Fitting a nanobody to a helical peanut protein

Oily side chains sit right beside charged ones on this helical site, so a binder has to cover the former without stranding the latter away from water. The target is a No apical meristem-associated C-terminal domain-containing protein from Arachis hypogaea, possibly just one domain of it.

Target sequence: MSEDFSERKSSVVKKLSLMEDIKNVREKELMDREKEREMDMQILNADTSTMSEKRRALHEIACEKIIAKWFT

Starting nanobody: QVQLQESGGGLVQAGGSLRLSCAASERLSNILGVGWFRQAPGREREFLAQIFKPYGLKYYAESVKDRTTISRDNAKNTVYLEMNNLNADDTGIYFCAASDGLSRRRSDEFAYWGQGTQVTVSS

Predicted structure:
Amino acid sequence: MSEDFSERKSSVVKKLSLMEDIKNVREKELMDREKEREMDMQILNADTSTMSEKRRALHEIACEKIIAKWFT
Amino acid sequence: QVQLQESGGGLVQAGGSLRLSCAASERLSNILGVGWFRQAPGREREFLAQIFKPYGLKYYAESVKDRTTISRDNAKNTVYLEMNNLNADDTGIYFCAASDGLSRRRSDEFAYWGQGTQVTVSS
């Protein structure tokens, strides 16, 4: 009798813990996505006047890939 | 705050072309990109094209890519939209919009909007 009630409570606690874990994973994914967006925005807004020709060529390729990632 | 003003709308014959201007009241130095949208009566705003600050990189909606050109004149703080081979479905209000972030094809991600200019395509 008491073990049966304890098993039911344990199952409920495990289900609630799983639901909280799923919520936490989704929240982290959203935070990681926003951090990635902010980093990409810094790349897009970089001051190109201080870059060498080689660095500007690489930077342009990076900008093209970022735009393709977020805008398609 | 940047203010945007569209011009160049009006009546155009089918098969003709439009050339719209989007003038900014201030320097666009903090604006990642300028885009064009249009809205036909009873429909949601439709993305057409966007030009980005770095390198003048551009993105076009697939439905209009073959007949549309977006361009920028940094000295005049002005962005242009040209569209050729117009038809009645191109009738609507054309808006320019500006973004200070990674805004995209969705209108809710643009921070600054012009008042719009009417384009009417007649047969």

Nothing here is measured: the structures are predictions, and each outcome is inferred from the modelled interface. Numbering runs sequentially along each chain, without an antibody scheme. Mutations are always in the nanobody, and the residues they touch belong to the target.

What does L102->P do in CDR3? The leucine lies against the target's R37, M41, L44, W70 and F71, and its backbone hydrogen-bonds to R37. The mutant outperforms the start in silico and becomes the current lead. Proline keeps only R37, M41 and W70, but the nanobody's L32 and F52 now reach W70 too. A stiffer loop may make up for the lost hydrogen bond.

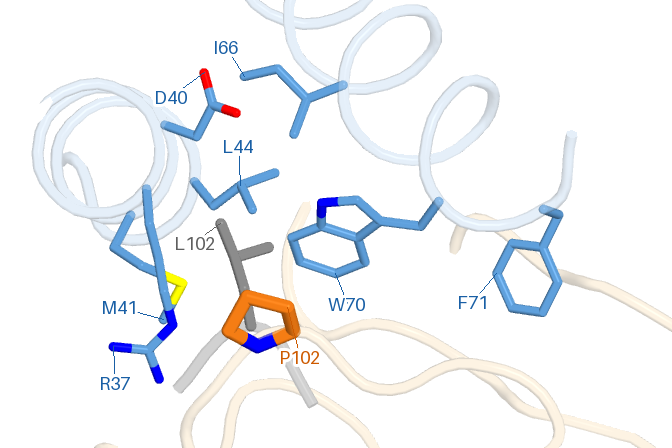
L102->P near R37, M41 and W70, with the old side chain gray, the new one orange and the target blue. Dashes in these pictures mark polar contacts in a single prediction; only those that persist from model to model count as bonds in the text.

How do S103->G and R104->G fare together? The serine grazes the target's W70 and F71, while the arginine rests on W70 and hydrogen-bonds to its backbone. Computed binding goes up, and both are kept. The glycines make only glancing contact, but framework residue F47 now meets F71, perhaps because a slimmer loop lets the nanobody settle closer.

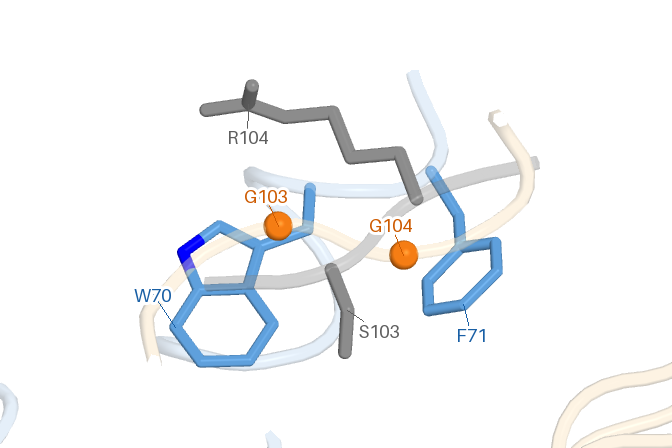
S103->G and R104->G beside W70 and F71.

What about K53->R and Y59->F in CDR2? The lysine hydrogen-bonds to the target's N45, and the tyrosine touches F71 and bonds to its backbone. Predicted binding is essentially unchanged, so the lead stays. Arginine keeps the N45 bond, and phenylalanine trades its predecessor's hydrogen bond for contact with I67 and A68, plausibly an even exchange.

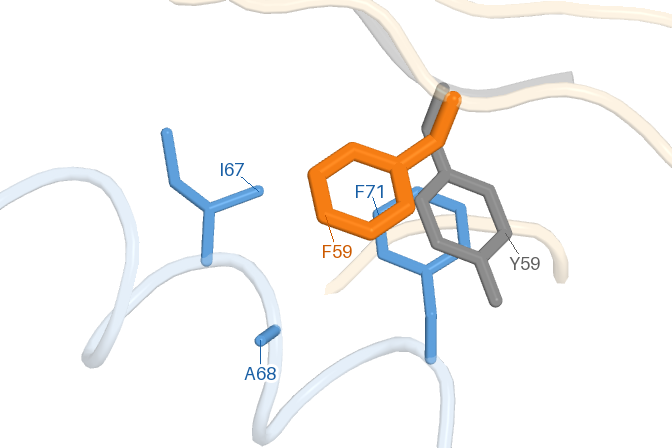
Y59->F next to I67, A68 and F71.

The next round combines F52->Y, Y55->R, Y59->S and P102->A: what follows? F52 covers the target's I67, W70 and F71, Y55 hydrogen-bonds to H59 and the R56 backbone, Y59 touches F71, and P102 meets M41 and W70. The set is predicted to destabilize the complex severely. No reliable binding mode emerges, so blame cannot be assigned, though two aromatic rings disappear at once.

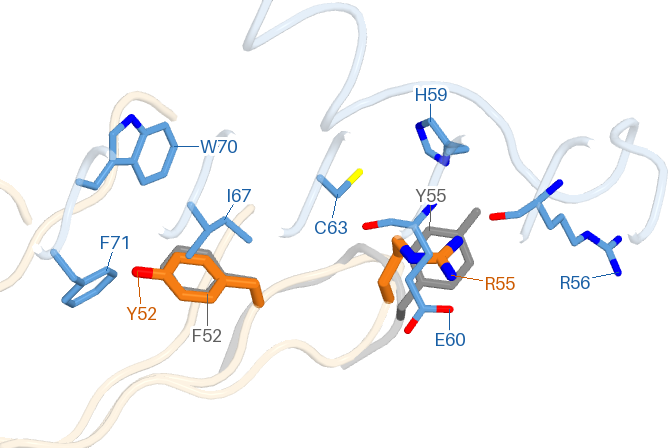
Y55->R and F52->Y overlaid on the earlier design's pose, near R56, H59, I67 and W70.

And F52->P, P54->A, P102->V and G104->D? Besides the F52 and P102 contacts just described, P54 touches the target's C63 and G104 skims W70 and F71. Computed binding plunges. The model cannot place this variant with confidence; losing the ring at 52 is one possible cause.

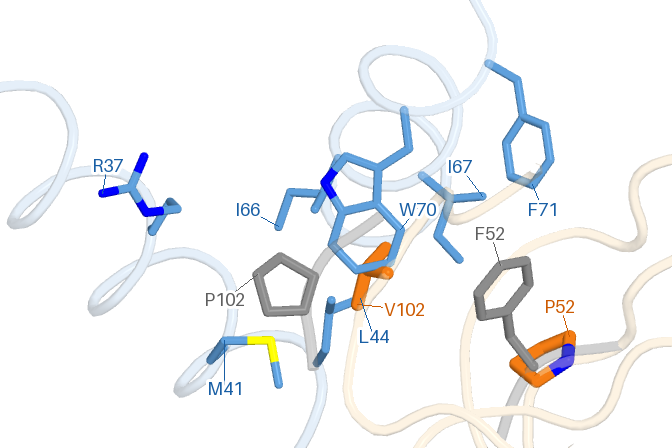
F52->P and P102->V overlaid on the earlier design's pose, near M41, I67, W70 and F71.

Where do N30->D, L57->I, D100->K and P102->Y take the design? N30 in CDR1 has no steady partner, L57 lies along the target's C63, E64 and I67, D100 brushes M41, and P102 meets M41 and W70. This variant outperforms the current lead in silico, and all four mutations carry forward. Y102 spans R37, D40, M41 and W70, hydrogen-bonding to D40 and W70. I57 keeps the leucine's partners, while D30 and K100 have no lasting ones. Tyrosine, a ring with a polar tip, looks the likeliest contributor, though this round cannot isolate it.

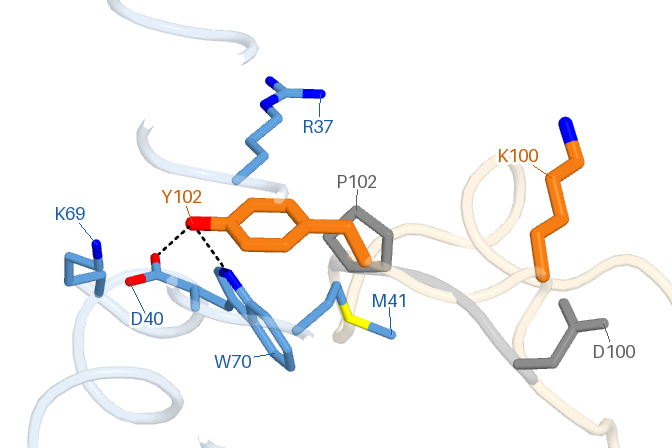
P102->Y and D100->K near R37, D40, M41 and W70.

What happens with F52->D alone? The phenylalanine sits against the target's I67, W70 and F71. Computed binding falls steeply, and no dependable pose is found. A small, charged carboxylate is presumably a poor cover for that hydrophobic cluster.

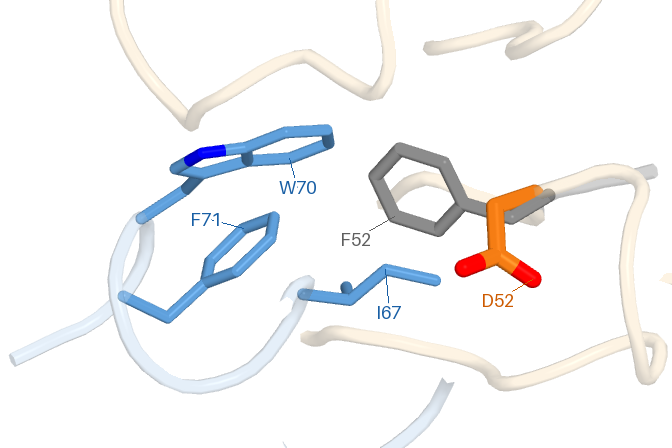
F52->D overlaid on the earlier design's pose, facing I67, W70 and F71.

How does the complex respond to P54->W, Y59->M, G103->D and R105->V? P54 touches the target's C63, Y59 now covers I67, A68 and F71, G103 grazes W70, and R105 leans on F71. The variant underperforms badly in silico. W54 hydrogen-bonds to N45 and the L44 backbone, and D103 forms a salt bridge with R37. However, M59 misses A68, and the nanobody's L32 loses M41 and L44 while its K53 loses N45. The bulky tryptophan may be displacing its neighbours.

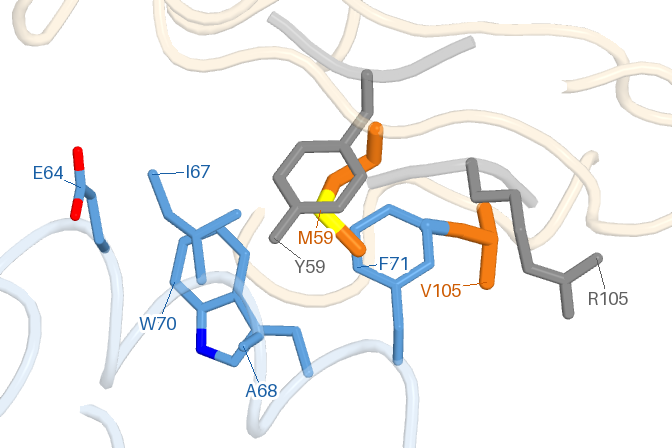
Y59->M and R105->V near I67, A68 and F71.

What comes of L32->I, F52->H, Y55->F and Y102->H? L32 touches the target's M41, L44 and W70, F52 covers the hydrophobic cluster, and both tyrosines make hydrogen bonds. Computed binding drops sharply. I32 and H52 keep the same partners, but F55 loses the bonds to H59 and the R56 backbone, and H102 reaches only W70. The missing hydroxyls may matter, as may histidine's polarity at 52.

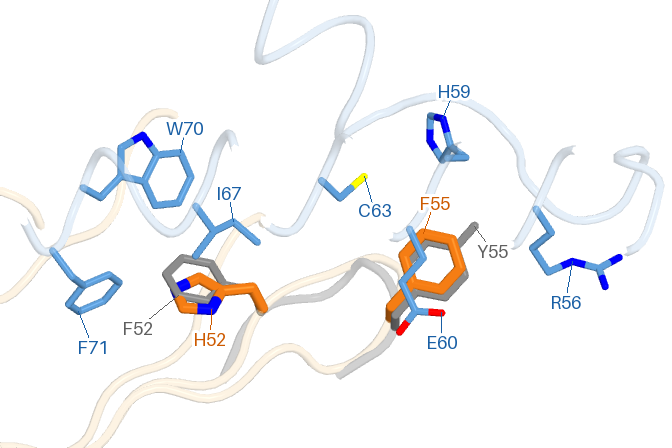
Y55->F and F52->H near R56, H59, I67, W70 and F71.

How about Y59->F, Y102->T, G103->E and G104->R? Y59 covers the target's I67, A68 and F71, Y102 links D40 with W70, and the glycines skim W70. The combination is predicted to destabilize the complex. F59 holds its contacts and E103 and R104 only brush W70, while T102 makes neither of tyrosine's hydrogen bonds, a plausible source of the loss.

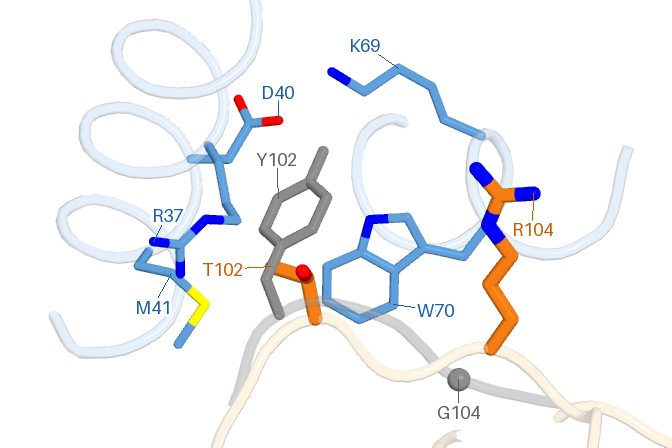
Y102->T and G104->R near R37, D40, M41 and W70.

What is the effect of Y55->W, G103->N, G104->V and R105->I? Y55 rests on the target's H59 and E60 with its hydrogen bonds in place, the glycines lie by W70, and R105 touches F71. Computed binding goes far down. The pose is too uncertain to read, leaving crowding in either loop as only a guess.

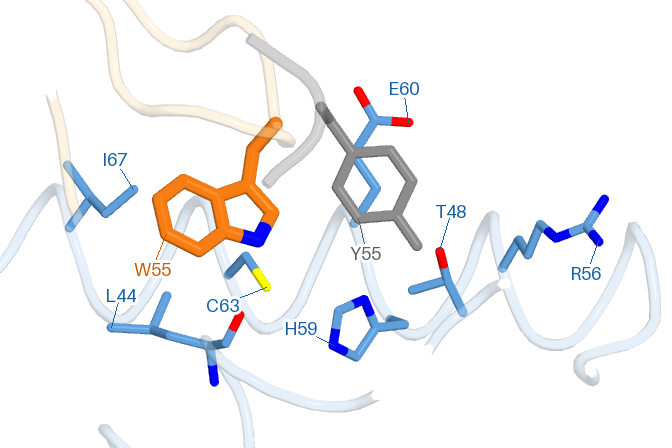
Y55->W near R56, H59, E60 and C63.

Do K53->Q and Y59->L change the picture? The lysine bonds to the target's N45, and the tyrosine covers I67, A68 and F71. The pair underperforms by a wide margin in silico. Q53 gives up N45 and merely grazes L44, and L59 loses A68. Since the earlier arginine and phenylalanine pair was neutral, a long basic residue at 53, a ring at 59, or both seem important.

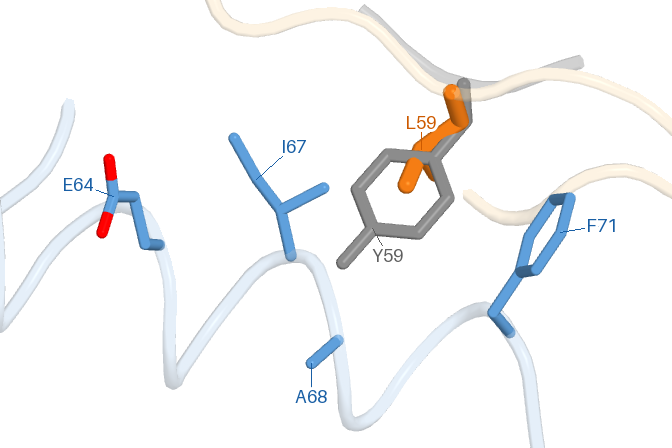
Y59->L beside I67, A68 and F71.

What does G103->R do by itself? The glycine has only fleeting contact with the target's W70. Computed binding goes down. Arginine adds no real contact, and the nanobody's Y102 loses D40, suggesting that a side chain here disturbs the tyrosine next door.

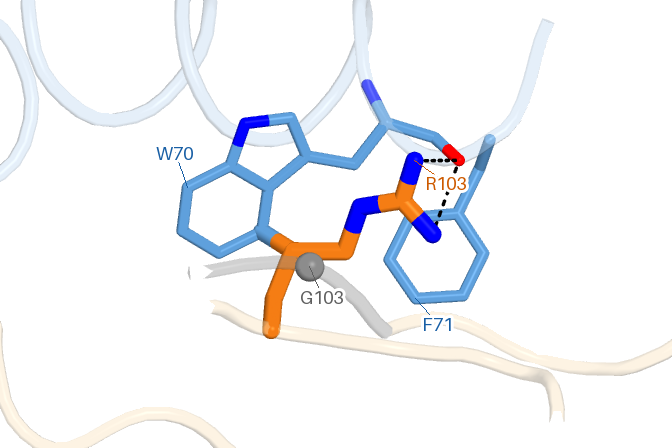
G103->R beside W70 and F71.

And Y102->V alone? The tyrosine touches the target's R37 and M41 and hydrogen-bonds to D40 and W70. The mutation is predicted to destabilize the complex. Valine picks up L44 but makes neither bond, and the nanobody's F52 slips off W70. This supports tyrosine's own contribution, probably through its reach and polar tip.

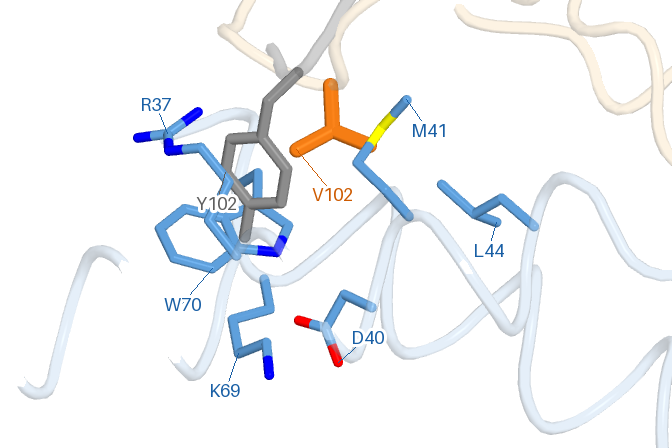
Y102->V among R37, D40, M41, L44 and W70.

What if CDR2 takes F52->Y, P54->I, Y55->H and I57->L? Together the original residues follow the target from R56 to F71, with P54 on C63. Computed binding falls a long way. Y52 and L57 keep their partners, I54 adds H59, and H55 bonds to H59 and the E60 backbone. Yet the nanobody's L32 and K53 lose the same contacts as with W54, hinting that larger residues at 54 shift the fit.

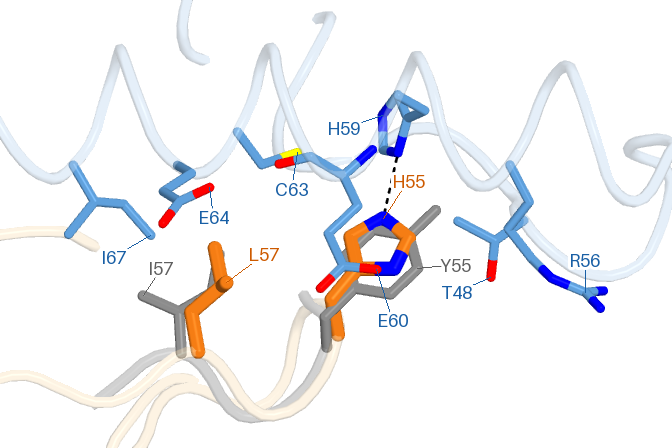
Y55->H and I57->L near H59, E60, C63, E64 and I67.

How does G104->R fare on its own? The glycine skims the target's W70 and F71. The mutant heavily underperforms in silico. Arginine touches both and bonds to the W70 backbone, but the nanobody's Y102 loses D40 and M41. The new contacts apparently come at the cost of more valuable ones.

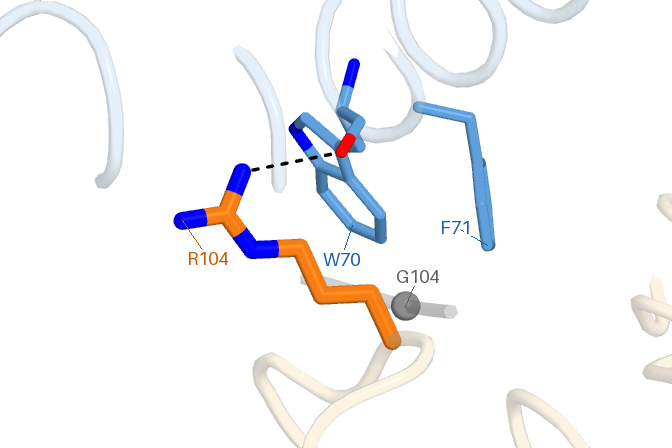
G104->R beside W70 and F71.

What about I57->L, Y102->L, G103->S and G104->R, which all restore starting residues? I57 lies along the target's C63, E64 and I67, Y102 bonds to D40 and W70, and the glycines sit by W70. The set is predicted to destabilize the complex greatly. L57 keeps its partners, but L102 makes no hydrogen bonds, the nanobody's F47 leaves F71, and R104 approaches the target's R33 and R37, where like charges may repel.

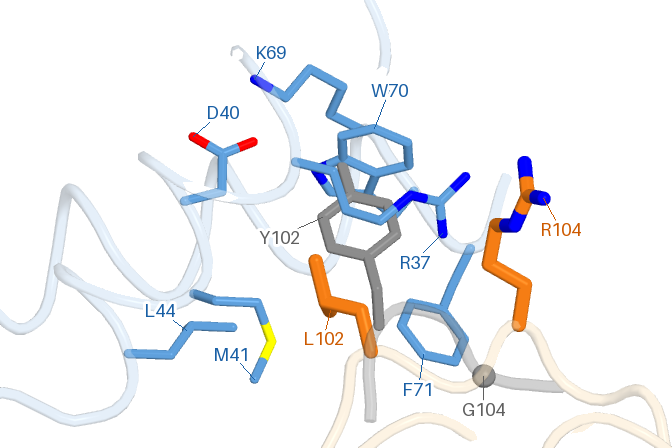
Y102->L and G104->R near R37, D40, M41 and W70.

How do P54->A and G104->W turn out? The proline touches the target's C63, and the glycine grazes W70 and F71. Computed binding is much lower. A54 still meets C63 and W104 bonds to the W70 backbone, but the nanobody's Y102 loses its D40 bond and Y59 leaves I67 and A68. Bulk at 104 is again a suspect, though losing proline's rigidity could contribute.

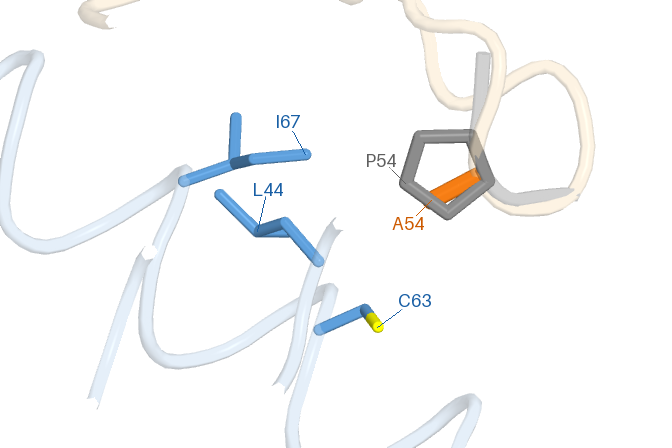
P54->A near L44, C63 and I67.

The best design overall carries N30->D, L57->I, D100->K, L102->Y, S103->G and R104->G. It far outperforms the start in silico, with a confidently predicted interface.

Final nanobody: QVQLQESGGGLVQAGGSLRLSCAASERLSDILGVGWFRQAPGREREFLAQIFKPYGIKYYAESVKDRTTISRDNAKNTVYLEMNNLNADDTGIYFCAASKGYGGRRSDEFAYWGQGTQVTVSS

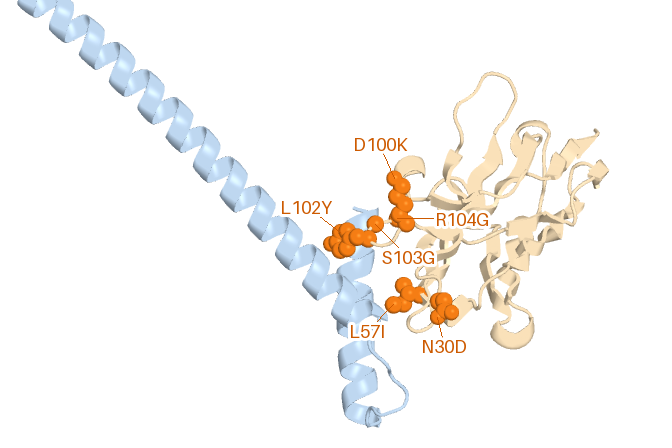
The final complex, with the target pale blue, the nanobody pale orange and side chains that differ from the start as orange spheres.

The predictions favor a binder that covers the target's I67, W70 and F71 with aromatic rings at 52 and 59, flanked by L32 on M41 and L44 and an aliphatic residue at 57. They also favor polar anchors around that core: tyrosine at 102 for D40 and W70, tyrosine at 55 for H59 and the R56 backbone, and lysine or arginine at 53 for N45. Proline at 54 and glycines at 103 and 104 appear to let those contacts form, although the evidence for 32, 53, 54, 55, 57 and 59 comes only from combined mutations. The things to avoid are a negative charge at 52 and bulky side chains at 103 or 104, and probably at 54, even when they bring hydrogen bonds of their own.